Mutating a helical minibinder against a TetR/AcrR family regulator

The starting design is a 63-residue minibinder that lays two helices against its target, a TetR/AcrR family transcriptional regulator from Micrococcales.

Target sequence: MTGADSRYHHGDLSMTLVESAVRMLATDGDADLSIRAVARAAGVSSAAPYRHFPDRSALLAAVAAAGFGELMTVLRATCPEPSGRTDIGDLAVAYVRFATERPGLFRVMFAEGGQRGSATRREATAVVHEYLDAGVRRWLGIEDPGTVTTGLWALVHGMACLYTYENLEPADAEDMAQRVRDTVDAVLTVDGR

Starting design: MSEEIIEFVIKGLAKGLKDVEEAERDVDDDDPEFARQLREAIRQLRRVIRRFRRLLEERRRRR

A model of the two together, with the target as the first chain:
Amino acid sequence: MTGADSRYHHGDLSMTLVESAVRMLATDGDADLSIRAVARAAGVSSAAPYRHFPDRSALLAAVAAAGFGELMTVLRATCPEPSGRTDIGDLAVAYVRFATERPGLFRVMFAEGGQRGSATRREATAVVHEYLDAGVRRWLGIEDPGTVTTGLWALVHGMACLYTYENLEPADAEDMAQRVRDTVDAVLTVDGR
Amino acid sequence: MSEEIIEFVIKGLAKGLKDVEEAERDVDDDDPEFARQLREAIRQLRRVIRRFRRLLEERRRRR
Repeated sequence: MTGADSRYHHGDLSMTLVESAVRMLATDGDADLSIRAVARAAGVSSAAPYRHFPDRSALLAAVAAAGFGELMTVLRATCPEPSGRTDIGDLAVAYVRFATERPGLFRVMFAEGGQRGSATRREATAVVHEYLDAGVRRWLGIEDPGTVTTGLWALVHGMACLYTYENLEPADAEDMAQRVRDTVDAVLTVDGR
Repeated sequence: MSEEIIEFVIKGLAKGLKDVEEAERDVDDDDPEFARQLREAIRQLRRVIRRFRRLLEERRRRR
């Protein structure tokens, strides 16, 4: 068994393809990520990717999982162990900035279709969910934070969509950050439980 | 809380609710606990949206 051939066919190629797809989305947020187009961008034969991604949906699921990994990196860099209202606001701003700076990747992460059912995508999403659940648990001192976590995530996600896709244009990034914080605070205040 | 902030909250919650509803429709039958969490979140989001809509109407009548 040769290590170079094994690594290329099992780990390096699939990661290279996903990285190429992510770069294509950064260049053109509407890029149609066919396996053939991604293979061309990665500099590999058109047949080789099918060993890792039997169809486009499988490739998109891997791209989505990579996007959630990048999101998790951003959230941890913002606040490793969130535990309060200020932390929730900071994370909300980081999430919205991620979406507005990476709109193509963000779209793939949350698109309808077969990639939602992928185990790879579900595993990546679960990491983010556990991070947020732990934060809500610490903040509120509750054993089962899941409903609160999902509700807060939904709110922040909606704001991200408004700024990313609905042409809601802030004066600048700091204006956007402040409006996001104000919105989160308003919801937490009214629901004061 | 200004009318503008109330409107923005409603818009954000409504978009988030739509996405959670789509996720709930797509959830794998093998994950019933996640499906339950999504349904509860949907119920809560609908309640919060209704509360903010009433607040907006009250603000518009009294302002």

On the binder's first helix, F8 rests against target M159, L162, Y163, L168 and T183, and K15 lies over target G158 and C161. Binder E4 forms a salt bridge with target R179, and binder D19 a hydrogen bond with target H157. On the second helix, A41 meets target T150, L45 meets target G151 and A154, and F52 meets target V187 and V190. All structures and binding effects here are computed predictions, not experimental measurements.

1. The verdict on G to Q at position 12 is poorer predicted binding. In the first helix of the starting design, G12 grazes target A154, L155, G158, M159 and L162, whereas the variant cannot be placed with confidence. Glycine lets helices approach closely, and there is probably no room here for glutamine. The starting design remains the current lead.

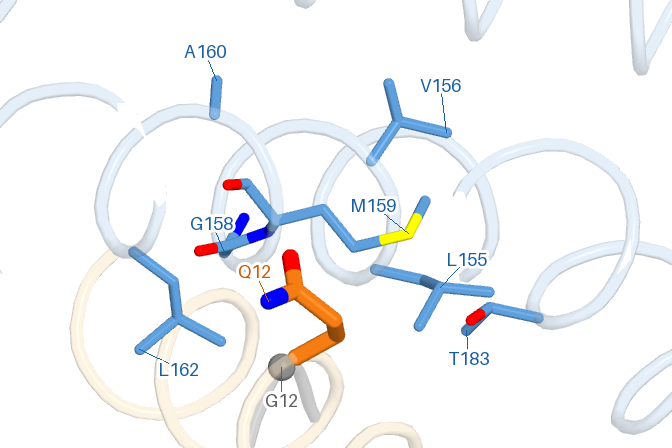
G to Q at binder position 12, overlaid on the earlier pose, with the old residue gray, the new one orange and target residues, including L155, G158, M159 and L162, blue. These views use one predicted model apiece and draw its polar contacts as dashes; some don't hold up in repeat predictions, and the text doesn't count them.

2. With the current lead as the baseline, G to A at position 16 lowers predicted affinity. Binder G16, one turn beyond G12, lightly touches target A154 and G158. With alanine, no reliable binding arrangement emerges, which suggests that even a methyl group crowds the target helix.

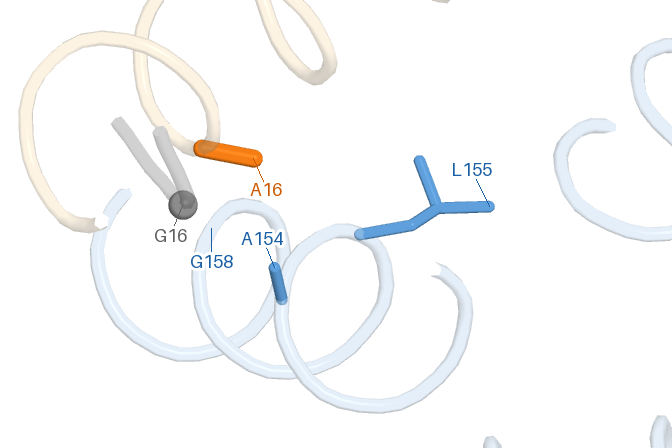
G to A at binder position 16, beside target A154, L155 and G158.

3. If G to L at position 16 is engineered into the binder, the target is expected to find it a looser partner. The light contact with target A154 and G158 gives way to an uncertain placement. Leucine could offer hydrophobic contact, but apparently has no cavity to enter.

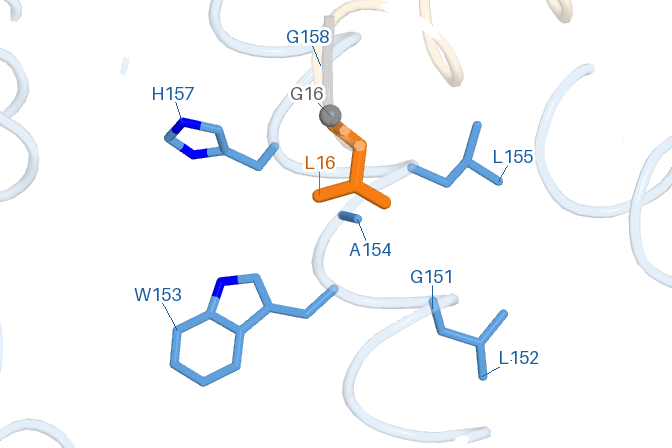
G to L at binder position 16, overlaid on the earlier pose near target A154, L155 and G158.

4. Introducing F to S at position 8 lowers predicted binding. The phenylalanine ring covers a largely hydrophobic patch around target M159, L162, Y163 and L168, while the serine variant finds no dependable fit. A small polar side chain probably leaves that patch bare, and the current lead keeps F8.

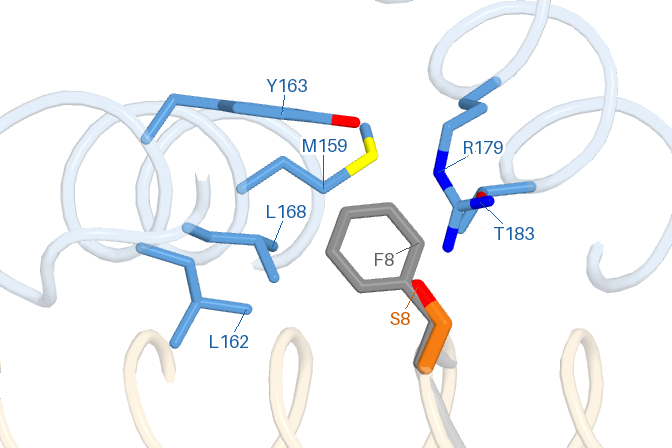
F to S at binder position 8, overlaid on the earlier pose near target M159, L162, Y163 and L168.

5. Under the G to Q mutation at position 16, interaction with the target is predicted to be disfavoured. Glycine sits close to target A154 and G158, but the glutamine variant has no convincing docked position. Polar and nonpolar replacements both fare worse, pointing to size as the likely problem.

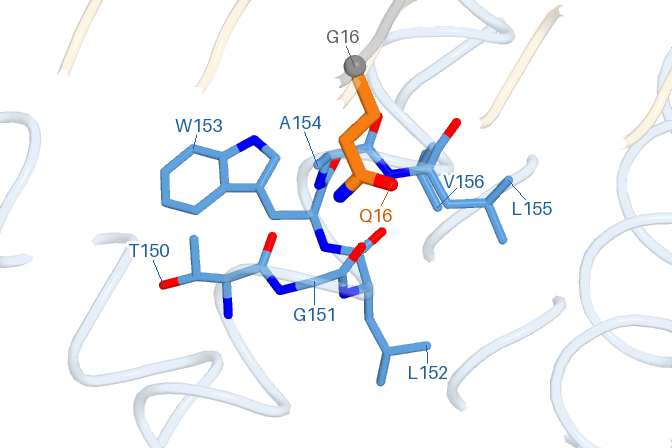
G to Q at binder position 16, overlaid on the earlier pose near target G151, A154 and L155.

6. For A to L at position 41, the computed result is poorer binding. Binder A41, on the second helix, rests against target T150, and with leucine the complex becomes uncertain. The larger, branched side chain may hold this helix away from the target. Alanine stays.

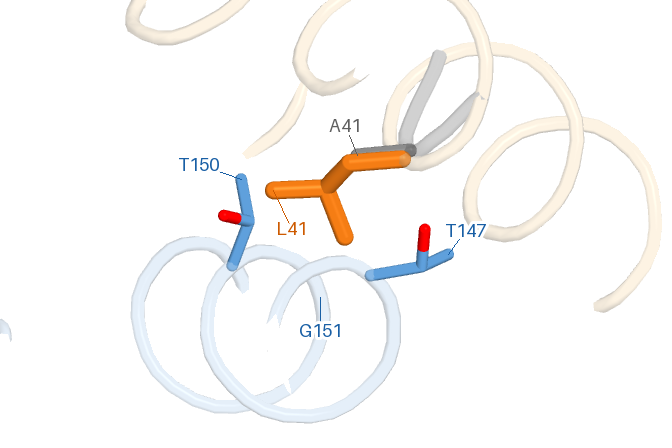
A to L at binder position 41, overlaid on the earlier pose near target T147, T150 and G151.

7. Relative to the current lead, K to H at position 15 greatly raises predicted affinity. Histidine lies against target G158 and C161, just as lysine does, and elsewhere binder F52 gains contact with target A186. A compact, mostly neutral ring may suit these small residues better than a flexible charged chain, though the contacts do not explain so large a gain. This variant becomes the current lead.

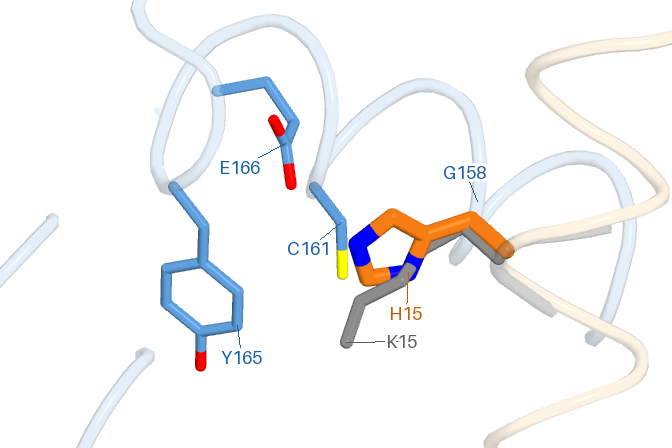
K to H at binder position 15, with target G158, C161, Y165 and E166.

8. If E to M at position 4 and A to R at position 23 are engineered in together, the binder is predicted to be a far looser partner. Methionine cannot keep the salt bridge to target R179 and only brushes that residue. Position 23 exchanges a faint contact with target R116 for one with target H129, and binder D19 loses its hydrogen bond to target H157. The lost polar contacts plausibly matter, but neither mutation can be blamed alone, and neither is kept.

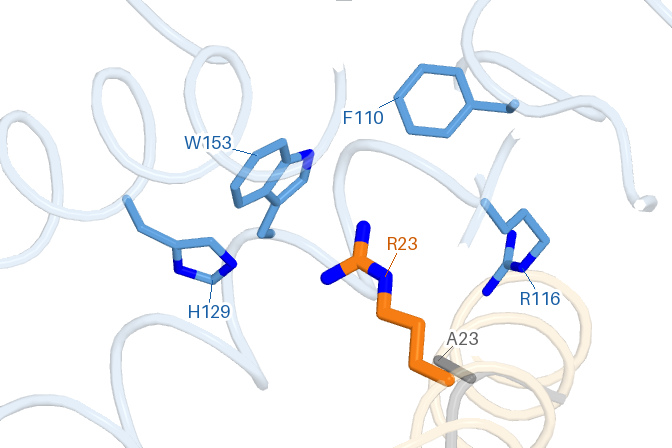
A to R at binder position 23, with target F110, R116, H129 and W153.

9. Introducing G to L at position 16, now alongside binder H15, sharply lowers predicted binding. The close approach to target A154 and G158 again gives way to an unreliable placement. Histidine next door apparently creates no extra room, so glycine remains.

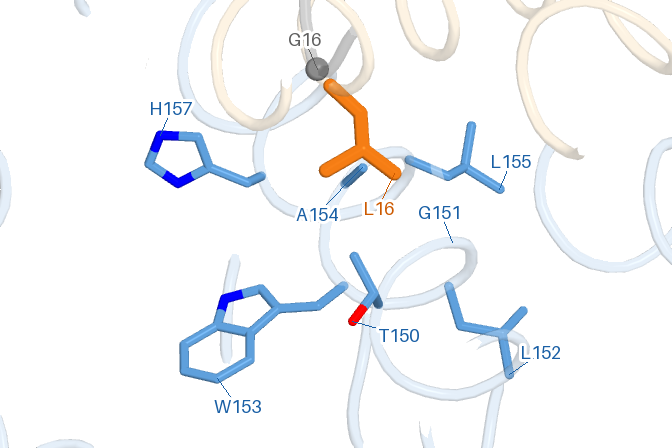
G to L at binder position 16, overlaid on the earlier pose near target W153, A154, L155 and H157.

10. With F to Y at position 8, the modelled interaction is disfavoured. Tyrosine retains contact with target L162, L168 and R179 but loses target M159, Y163 and T183. Elsewhere, binder E22 comes against target E112. The added hydroxyl may be hard to bury in this patch, shifting the ring off part of it. The current lead is unchanged.

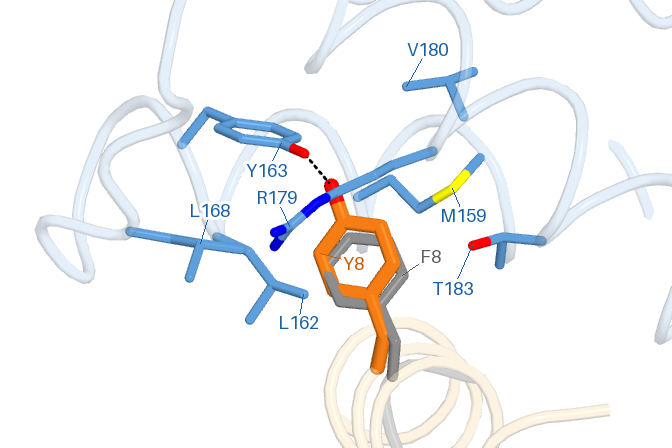
F to Y at binder position 8, with target M159, L162, Y163, L168, R179 and T183.

11. The verdict on D to E at position 19 is improved predicted binding. Aspartate hydrogen-bonds to target H157. Glutamate gives up that bond but still touches the histidine, reaches target F110 and forms a salt bridge with target R116, probably thanks to its extra methylene. Binder K18 also pairs with target E112, and binder E22 and F34 touch target E112 and H129 respectively, while binder V9 loses target T183 and binder F52 loses target A186. The mutation is carried forward.

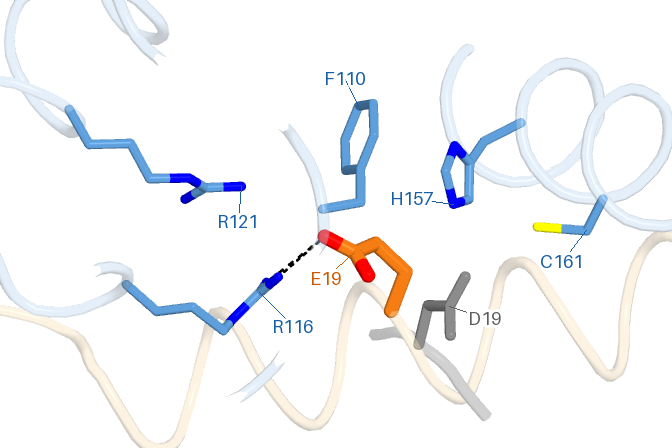
D to E at binder position 19, with target F110, R116 and H157.

12. Against the current lead, E to Q at position 22 raises predicted affinity. The glutamate, on the first helix, forms a salt bridge with target R116 but also sits near the negative charge of target E112. Neutral glutamine simply rests against target R116, and the salt bridge from binder K18 to target E112 disappears too. Relief of charge repulsion seems to outweigh the lost ion pairs, and Q22 joins the current lead.

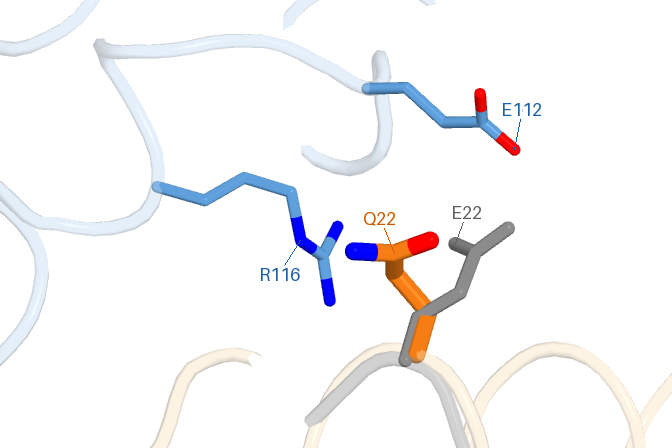
E to Q at binder position 22, with target E112 and R116.

13. If F to R at position 8 is built in, the target is expected to find the binder a much looser partner. Phenylalanine spans target M159, L162, Y163, L168, R179 and T183, whereas the arginine variant has no trustworthy placement. Burying a positive charge in a hydrophobic patch beside target R179 is probably costly, and the mutation is dropped.

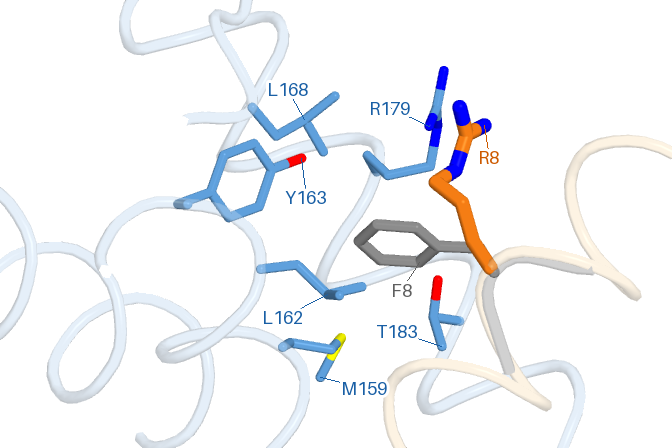
F to R at binder position 8, overlaid on the earlier pose near target M159, L162, Y163 and R179.

14. Introducing A to M at position 23 together with D to L at position 28 raises predicted binding. Both lie late in the first helix. Binder A23 only grazes target R116, whereas methionine settles against target W153, an aromatic partner suited to its flexible, sulfur-containing chain. Binder D28 brushes target R122, and leucine makes no lasting contact. Salt bridges appear from binder E4 to target R179 and from binder D30 to target R122, binder L45 regains target G151, and binder E33 no longer sits near the like charge of target D144. The methionine contact is a plausible cause, but the two effects cannot be separated. Both mutations are kept.

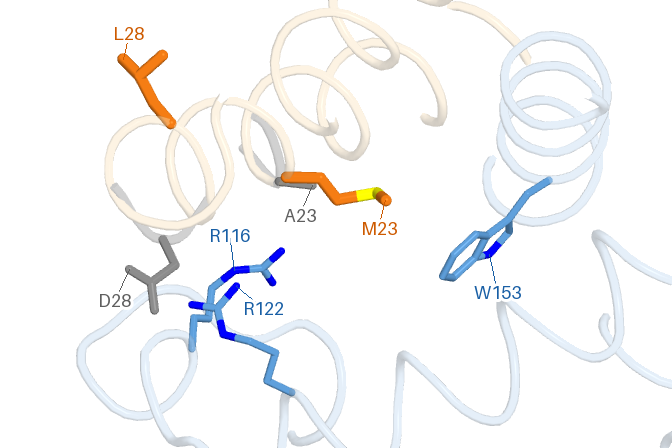
A to M at binder position 23 and D to L at position 28, with target R116, R122 and W153.

15. With F to M at position 8 and L to F at position 13, the predicted interaction is essentially unaffected. Methionine keeps target M159, Y163, L168 and T183 but loses target L162 and R179. At position 13, phenylalanine keeps leucine's contact with target L155 and adds target V187. Binder I5 gains target D182, while binder H15 loses a hydrogen bond to target E166, and binder A41 and L45 lose target T147 and G151 respectively. Gains and losses may cancel, or both mutations may be nearly neutral. Neither is carried forward.

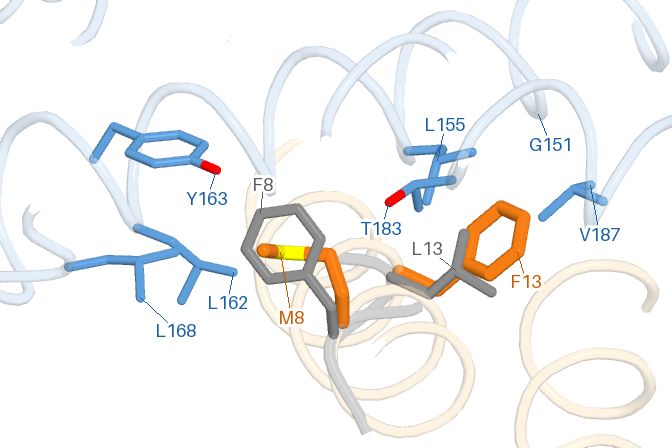
F to M at binder position 8 and L to F at position 13, with target L155, L162, Y163, L168, T183 and V187.

The best design overall is variant 14, predicted to bind far better than the starting design. It carries K to H at position 15, D to E at 19, E to Q at 22, A to M at 23 and D to L at 28.

Final design: MSEEIIEFVIKGLAHGLKEVEQMERDVLDDDPEFARQLREAIRQLRRVIRRFRRLLEERRRRR

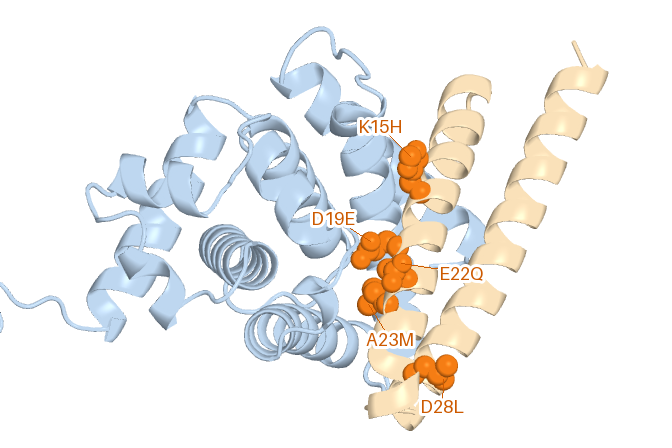
The whole final complex, with the target pale blue, the binder pale orange and side chains that differ from the start as orange spheres.

Against this target, the predictions favour a hydrophobic anchor and small residues where the helices come closest. Phenylalanine at binder position 8 suits the patch around target M159, L162 and Y163. Serine, tyrosine and arginine are disfavoured there, and methionine holds level in the one setting tried, alongside binder F13. The predictions favour keeping glycine at binder positions 12 and 16 and alanine at 41. Every enlargement tried at these sites fares worse, even alanine at 16.

Along the rest of the first helix, they favour histidine at 15 over target G158 and C161, glutamate at 19 to reach target R116, and neutral glutamine at 22, avoiding a negative charge beside target E112. Methionine at 23, against target W153, and leucine at 28 are supported as a pair. Keeping binder E4 opposite target R179 also looks prudent, although its replacement is tested only together with arginine at 23.